Designing a small helical binder for glutathione peroxidase

Glutathione peroxidase offers a binder a site made mostly of loops, where aromatic rings lie among polar side chains and stretches of glycine-rich backbone. The chemical problem is to cover the greasy surfaces without stranding polar groups that would otherwise bond to water. All structures and binding outcomes described here are computational predictions, not assay results.

The target sequence is: MKQSIFIAAAFLLLSMVAAKKTSFYDFKMKTLEGKDFDFNSLKGKKVLLVNVASQCGYTPQYEELQKLSEQYKDKLVVIGFPSNSFFQEQKNSEEIATFCKKNYGVTFTMMEKIDVKGNGQHPLYKWLSTKDMNGWNDKSPAWNFNKYLVNEKGELIKYYGSGTKPLSKEITDQI

The starting binder, a 63-residue miniprotein, is: QSLFDDFFGDDEDLDEEQMLEKARRLLKEYNVGYREDMSDEETYRGMSTLYRLDQARRRRLRQ

Predicted structure:
């Protein structure tokens, strides 16, 4: 009886430890230009992850995202994730890349186009929006230009809605 | 200035459905494809249309 209870408790503890294996740094993606990007390269820096689109009322936030990226380049990596999950993005990667560069001078990392919600949600966005994976947050993006802040240790620490501007105190105070 | 400057305020506590409801009110106000029974997809696309119309209006005002 007591040995069986002790063994069962040990097994449950091992299962709980195993469930913490998915790290922010384990993700790998392609950039919008088709280059491999390993999230392990983000260690030691804060990361602002933003789902973006080119045909949205919030699309002018690209300007502040670019400025934020430039002003905090030693501490922060800004990453844009083009998405048609809200039906406001262009179909192909070349059009998206041309739009961002020509209209807003974007030089921060832009990833391949992904789904950020629903059944086809990319595993990164599932991690960002699943409390059991990231530790606290269950909010998926509610619209374009939702923002997630990951600290220098790969821990999700903040979520921001579309209305929180990139250069606002709510964001800059956390960098 | 943009028609959207005041629309999206503080939305951290809003879910997608609440954001869609705000969007439908704006589409009604500007009479851009509004219908009482609009689907979510129609609402998102209507907001893209409104955005393009606002951009075109702003470009003409600068000339």
């Amino acid at each position: 009886m007591k040995q069986s209870i002790f063994i069962a408790a040990a097994f449950l503890l091992l299962s709980m430890v195993a469930a913490k294996k998915t790290s922010f740094y384990d993700f790998k993606m392609k950039t919008l230009e088709g280059k491999d990007f390993d999230f392990n390269s983000l260690k030691g820096k804060k990361v602002l992850l933003v789902n973006v689109a080119s045909q949205c009322g919030y699309t002018p936030q690209y300007e502040e995202l670019q400025k934020l990226s430039e002003q905090y380049k030693d501490k922060l990596v800004v990453i844009g994730f083009p998405s048609n999950s809200f039906f406001q993005e262009q179909k192909n990667s070349e059009e998206i890349a041309t739009f961002c560069k020509k209209n807003y001078g974007v030089t921060f990392t832009m990833m391949e186009k992904i789904d950020v919600k629903g059944n086809g949600q990319h595993p990164l966005y599932k991690w960002l929006s699943t409390k059991d994976m990231n530790g606290w947050n269950d909010k998926s993006p509610a619209w374009n230009f939702n923002k997630y802040l990951v600290n220098e240790k790969g821990e999700l620490i903040k979520y921001y809605g579309s209305g929180t501007k990139p250069l606002s105190k709510e964001i800059t105070d956390q960098i | 200035q943009s028609l959207f400057d005041d629309f999206f305020g503080d939305d951290e506590d809003l879910d997608e459905e609440q954001m869609l409801e705000k969007a439908r009110r704006l589409l009604k106000e500007y009479n851009v494809g509004y219908r009482e029974d609009m689907s979510d997809e129609e609402t998102y696309r209507g907001m893209s249309t409104l955005y393009r119309l606002d951009q075109a209006r702003r470009r003409r005002l600068r000339q």

In the starting model, the binder's first helix lies against target G57 and Y58. Its second helix meets target K117 and W143, and its third runs past target Q55, F86, F87 and Q88. Each trial edits the best binder so far, called the parent sequence, and is compared with it.

Trial 1 makes the edit E16Y, and the predicted interaction with the target suffers. In the parent sequence, E16 on the second helix lies against target K117 and forms a salt bridge with it. Tyrosine is bulkier and uncharged, so the loss of that pairing is a likely cause, although the variant's placement is too uncertain to show what the ring does. The edit is dropped.

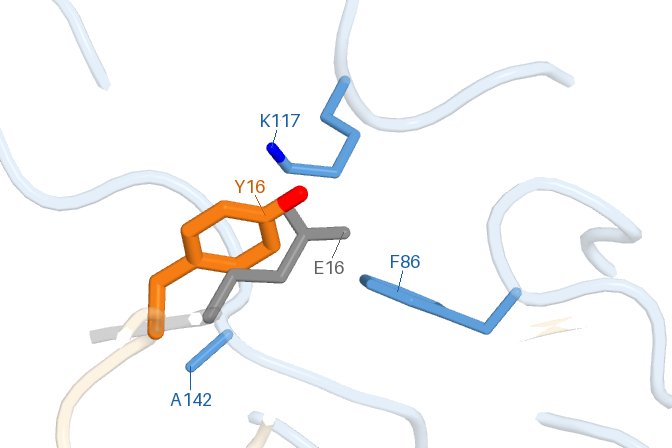
E16Y near target F86, K117 and A142, with the old side chain in gray, the new one in orange and target residues in blue. The close-ups each come from a single predicted structure, whose polar contacts are dashed; the discussion ignores those that don't recur across predictions.

Trial 2 tries R35S with S48L, and modelled binding rises. Binder position 35, in a loop, has no lasting contact with the target as either residue. On the third helix, S48 had hydrogen-bonded to target Q88 and the backbone of target Q55, whereas L48 rests against Q55. Binder R52 gains a hydrogen bond to that same glutamine, and binder Y51 loses touch with target G57. Nonpolar packing may be worth more here than serine's bonds, but the trial cannot separate the two edits. Both enter the parent sequence.

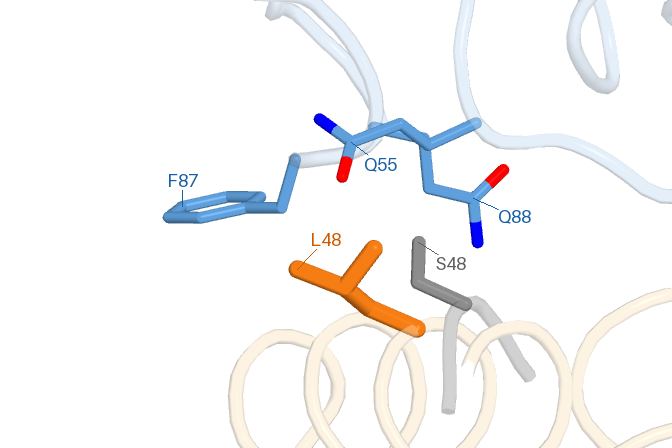
S48L beside target Q55, F87 and Q88.

Trial 3 introduces F8Y, which probably makes no difference to computed binding. F8, on the first helix, touches target G57 and Y58. Tyrosine keeps these contacts, reaches target C56 and hydrogen-bonds to the G57 backbone, while binder D13 picks up target Y159. A new hydrogen bond may only repay the cost of stripping water from its partners. F8 stays.

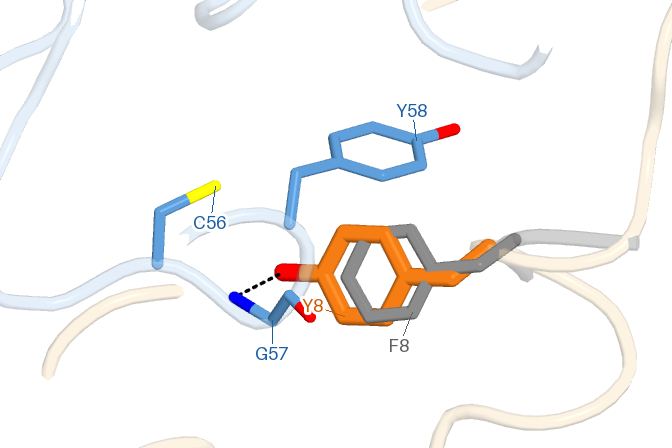
F8Y beside target C56, G57 and Y58.

Trial 4 makes E41P, and the predicted interaction suffers greatly. E41, in the third helix, had leaned on target F87, and the variant cannot be placed reliably on the target. Proline lacks an amide hydrogen and restricts the backbone, so it may disturb the helix that faces this aromatic patch. The edit is discarded.

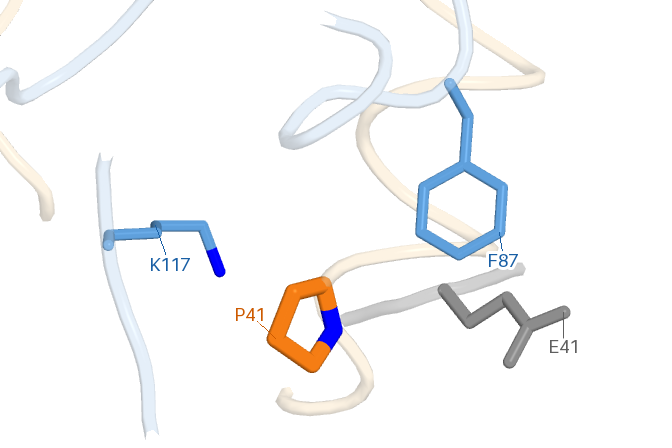
E41P near target F87 and K117, with the variant laid onto the earlier design's pose.

Trial 5 tries E12D with E41D, and binding holds steady in the model. Both edits shorten an acidic side chain. In a binder loop, E12 had only grazed target G163, while D12 hydrogen-bonds to the side chain and backbone of target T164. D41 still meets target F87, but binder F7 loses contact with target W143. Unless the edits offset each other, position 41 does not need glutamate's full length. Neither is kept.

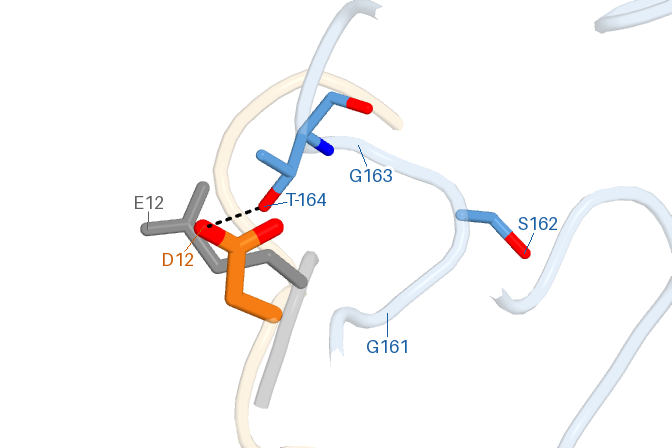
E12D beside target G161, S162, G163 and T164.

Trial 6 introduces L48G, which is predicted to impair binding. Leucine had covered target Q55, and glycine only brushes Q55 and Q88. New contacts from binder M47 to target W143 and binder Y51 to target G57 do not compensate. Glycine removes packing surface and tends to loosen helices, and either effect could account for the result. L48 stays.

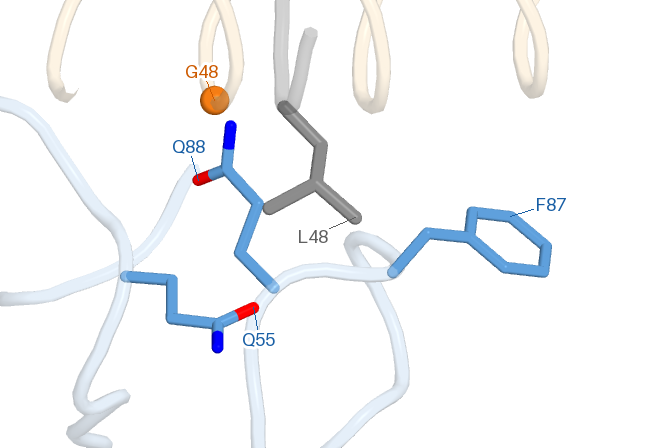
L48G beside target Q55, F87 and Q88.

Trial 7 makes E21R, and the predicted interaction is unaffected. Neither residue at this second-helix position holds a contact with the target, which may be why reversing the charge matters so little. Elsewhere, binder Y44 reaches target K117 and binder L48 reaches target Q88, without evident benefit. The parent sequence stands.

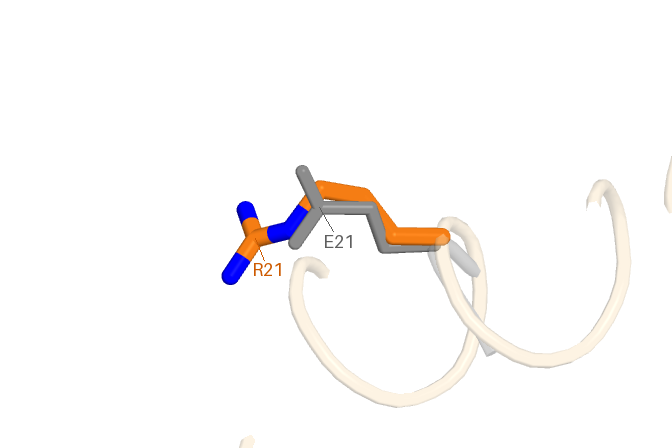
E21R, with no target residue close enough to be drawn.

Trial 8 tries Y44F with L48M, and modelled binding drops steeply. In the third helix, Y44 had nestled among target F86, F87 and W143, with L48 a turn away against target Q55. The edits remove a hydroxyl and swap a branched side chain for a flexible one. The model finds no dependable arrangement for the complex, and the loss cannot be assigned to either edit alone. Both are dropped.

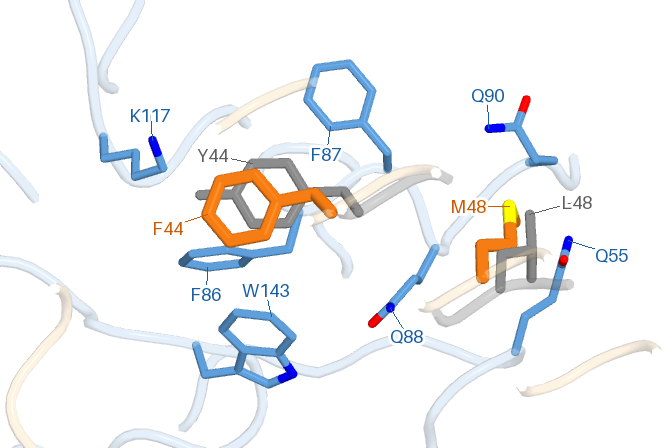
Y44F and L48M among target Q55, F86, F87, Q88, Q90, K117 and W143.

Trial 9 introduces A23M, which probably improves binding, according to the prediction. Alanine on the second helix scarcely reaches target W143, but methionine lies against it. A long, pliable, sulfur-containing side chain suits an indole ring, and covering more of that ring plausibly explains the gain. Other contacts shift too: binder D11 meets target G161 and hydrogen-bonds to the side chain and backbone of target S162. Binder F7 leaves target Y58 and W143, and binder F8 leaves target G57. M23 joins the parent sequence.

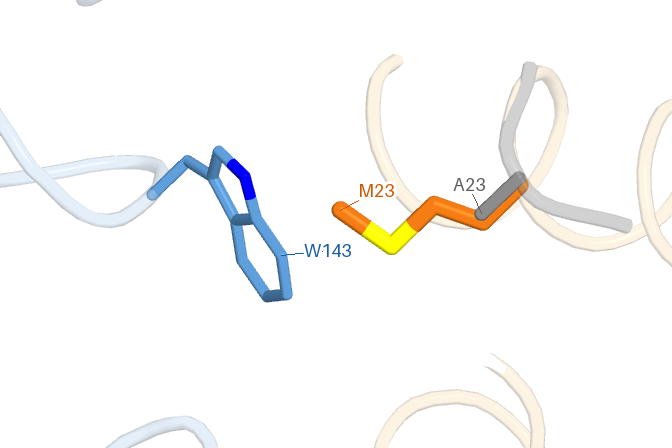
A23M beside target W143.

Trial 10 makes F8Y in this new background, and the predicted interaction is unaffected. Where F8 touches only target Y58, tyrosine touches both G57 and Y58 and hydrogen-bonds to their backbone. Binder D11 gives up target G161 and S162 for a hydrogen bond to Y58. The result looks like an even exchange of polar contacts, and the edit is not kept.

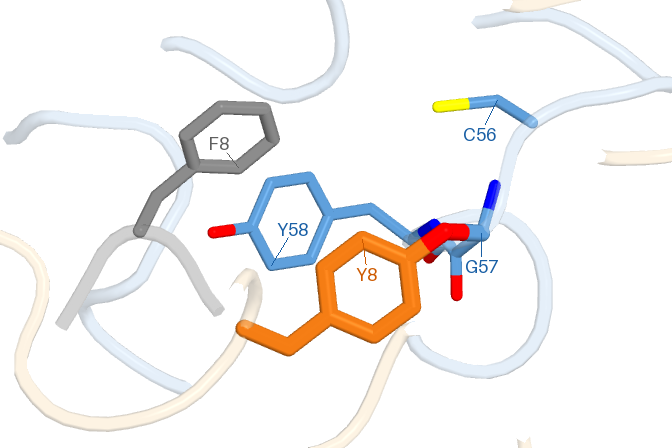
F8Y beside target C56, G57 and Y58, with the old binder laid onto the new pose.

Trial 11 tries L61Q, and computed binding holds steady. This position, near the end of the third helix, does not engage the target as leucine or as glutamine, so its polarity seems to matter little. L61 stays.

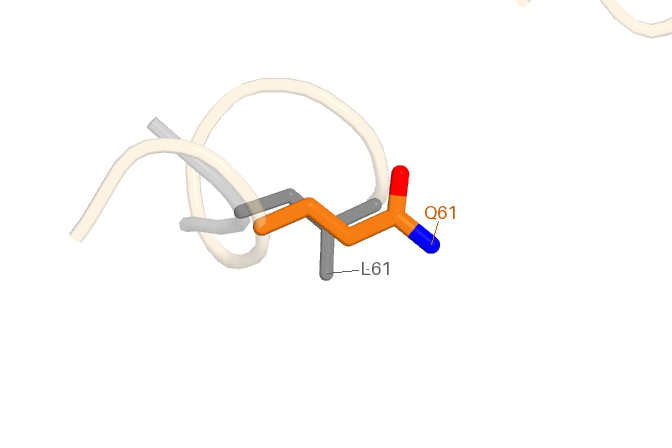
L61Q, with no target residue near enough to be shown.

Trial 12 introduces L48R, which is expected to impair binding. Arginine contacts target Q55 as leucine does, and the backbone of binder E12 gains a hydrogen bond to target K139, so the contacts alone do not explain the decline. One possibility is that a charge is costly to shield from water here without an acidic partner. Leucine is retained.

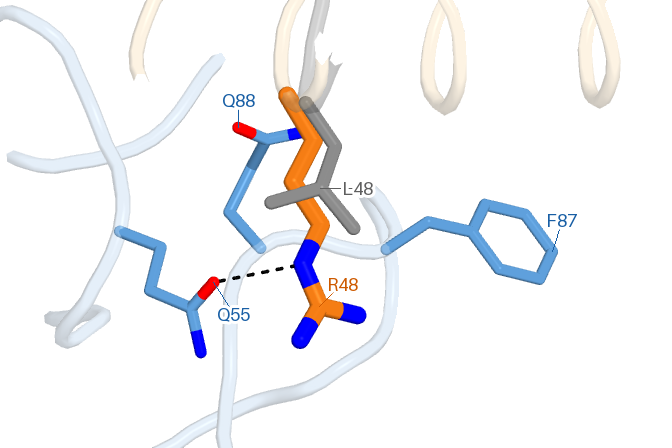
L48R beside target Q55, F87 and Q88.

Trial 13 makes M19T, and the predicted interaction is unaffected. M19, on the second helix, lies against target A142 and W143, which the shorter threonine hardly reaches. The backbone of binder F8 gains a hydrogen bond to target Y58, while binder D11 lets go of target G161 and S162. With binder M23 also covering the tryptophan, M19 may be partly redundant. The parent sequence is unchanged.

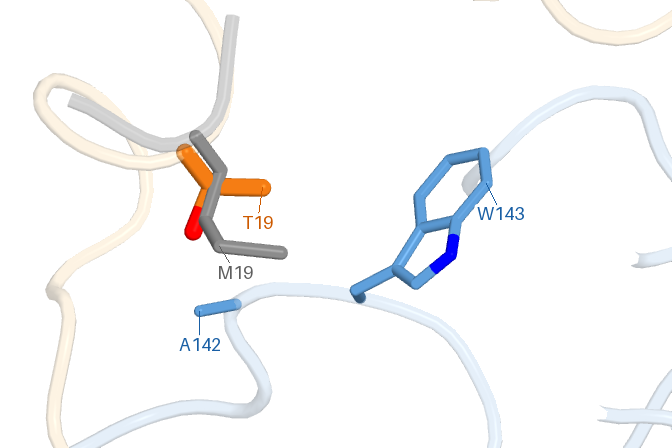
M19T beside target A142 and W143.

Trial 14 tries F8Y with E21R, and binding holds steady in the model. Y8 adds target G57 to the contact with Y58, and R21 remains clear of the target. Binder D11 releases target G161 and S162, while binder D13 settles against G161 and hydrogen-bonds to the backbone of G161 and G163. One aspartate appears to stand in for another. Two edits that were neutral apart are neutral together, and neither is kept.

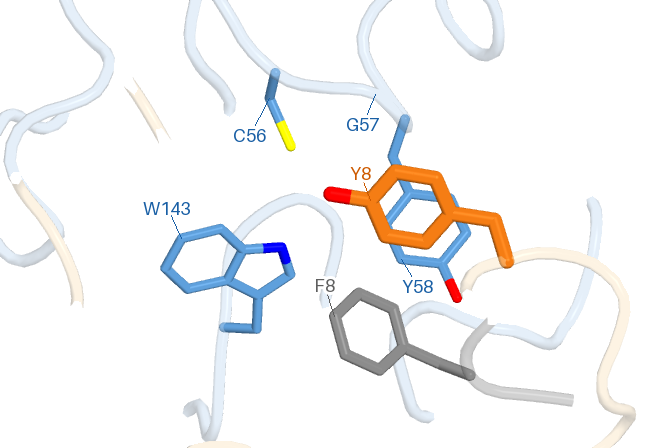
F8Y near target C56, G57, Y58 and W143, with the old binder laid onto the new pose.

Trial 15 introduces L48M with R52E, a pair predicted to impair binding severely. M48 touches target Q55 and Q88, but E52, a turn further along the third helix, loses the hydrogen bond that arginine made to Q55. Binder E16 gains target A142, and binder D11 loses target G161 and S162. The lost bond and reversed charge at position 52 are plausible causes, yet L48M was also present in the steep drop of trial 8 and has not been tested alone. Both edits are discarded.

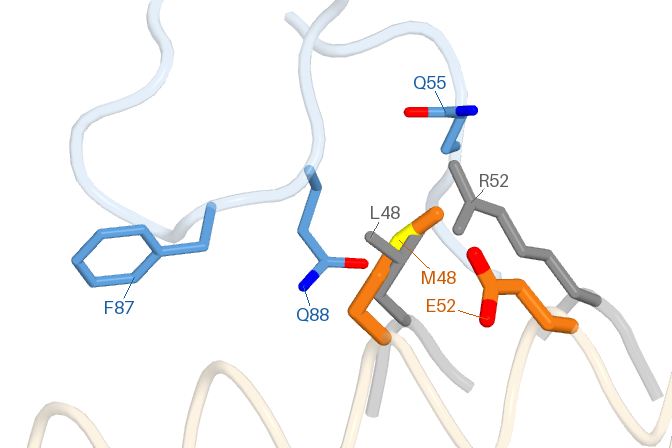
L48M and R52E near target Q55, F87 and Q88.

Trial 16 makes F4L, and the predicted interaction is unaffected. From the loop before the first helix, leucine covers target G57 as phenylalanine did, suggesting that an aromatic ring is unnecessary there. The backbone of binder F8 gains a hydrogen bond to target Y58, and binder D11 slips off target G161. F4 stays.

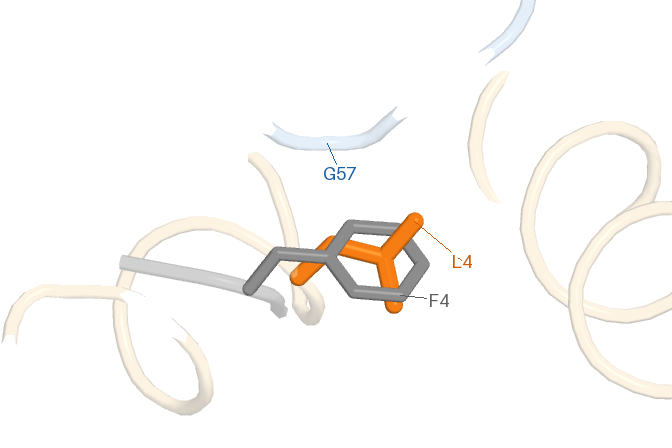
F4L beside target G57.

Trial 17 tries F8I, and modelled binding rises. Isoleucine fits against both target G57 and Y58, where phenylalanine met only Y58. Binder F7 returns to Y58, the backbone of binder L48 hydrogen-bonds to target Q88, and binder D11 loses target G161 and S162. Tyrosine also reached G57 without benefit, so that contact alone cannot be the reason. The compact, branched side chain may instead let the first helix seat better than either ring does. I8 is carried forward.

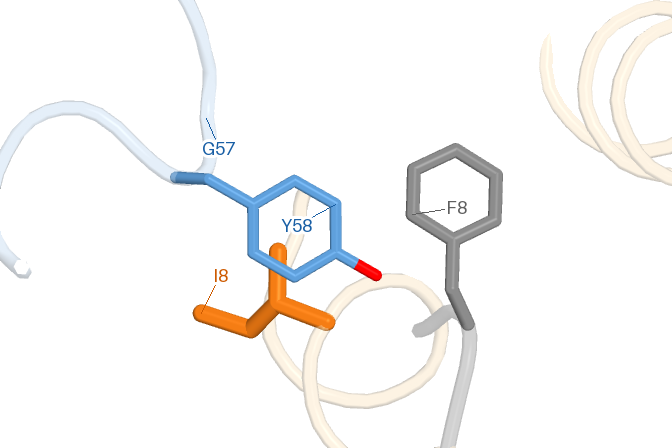
F8I beside target G57 and Y58, with the old binder laid onto the new pose.

The best design overall carries F8I, A23M, R35S and S48L. It is predicted to bind far better than the starting binder, and its interface is modelled with confidence.

Its sequence is: QSLFDDFIGDDEDLDEEQMLEKMRRLLKEYNVGYSEDMSDEETYRGMLTLYRLDQARRRRLRQ

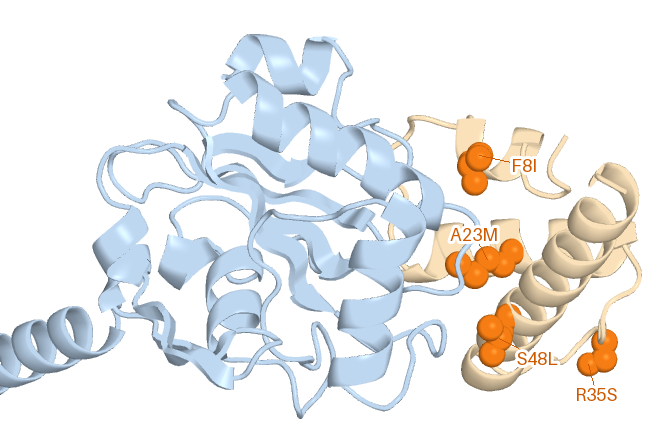
The final complex, with the target in pale blue, the binder in pale orange and side chains that differ from the start as orange spheres.

For this target, the predictions favor well-fitted nonpolar side chains supported by a few polar pairings. Target W143 is covered by binder M19, M23, Y44 and M47. Methionine does better than alanine at position 23, while position 19 tolerates a smaller residue. Target G57 and Y58 are met by binder F4, F7 and I8, with isoleucine preferred to phenylalanine or tyrosine at position 8. Along the third helix, binder E41, Y44 and R45 lie against target F87, and binder L48, Y51 and R52 gather around target Q55. The models support an acidic residue at binder position 16, facing target K117, and leucine at position 48. Keeping Y44 and R52 is prudent, though each was changed only alongside L48M.

The predictions argue against tyrosine at binder position 16, proline at 41, glycine or arginine at 48, and L48M paired with Y44F or R52E. Extra hydrogen bonds from binder positions 8 and 12 bring no computed gain, and neither do the edits at positions 21 and 61, away from the interface.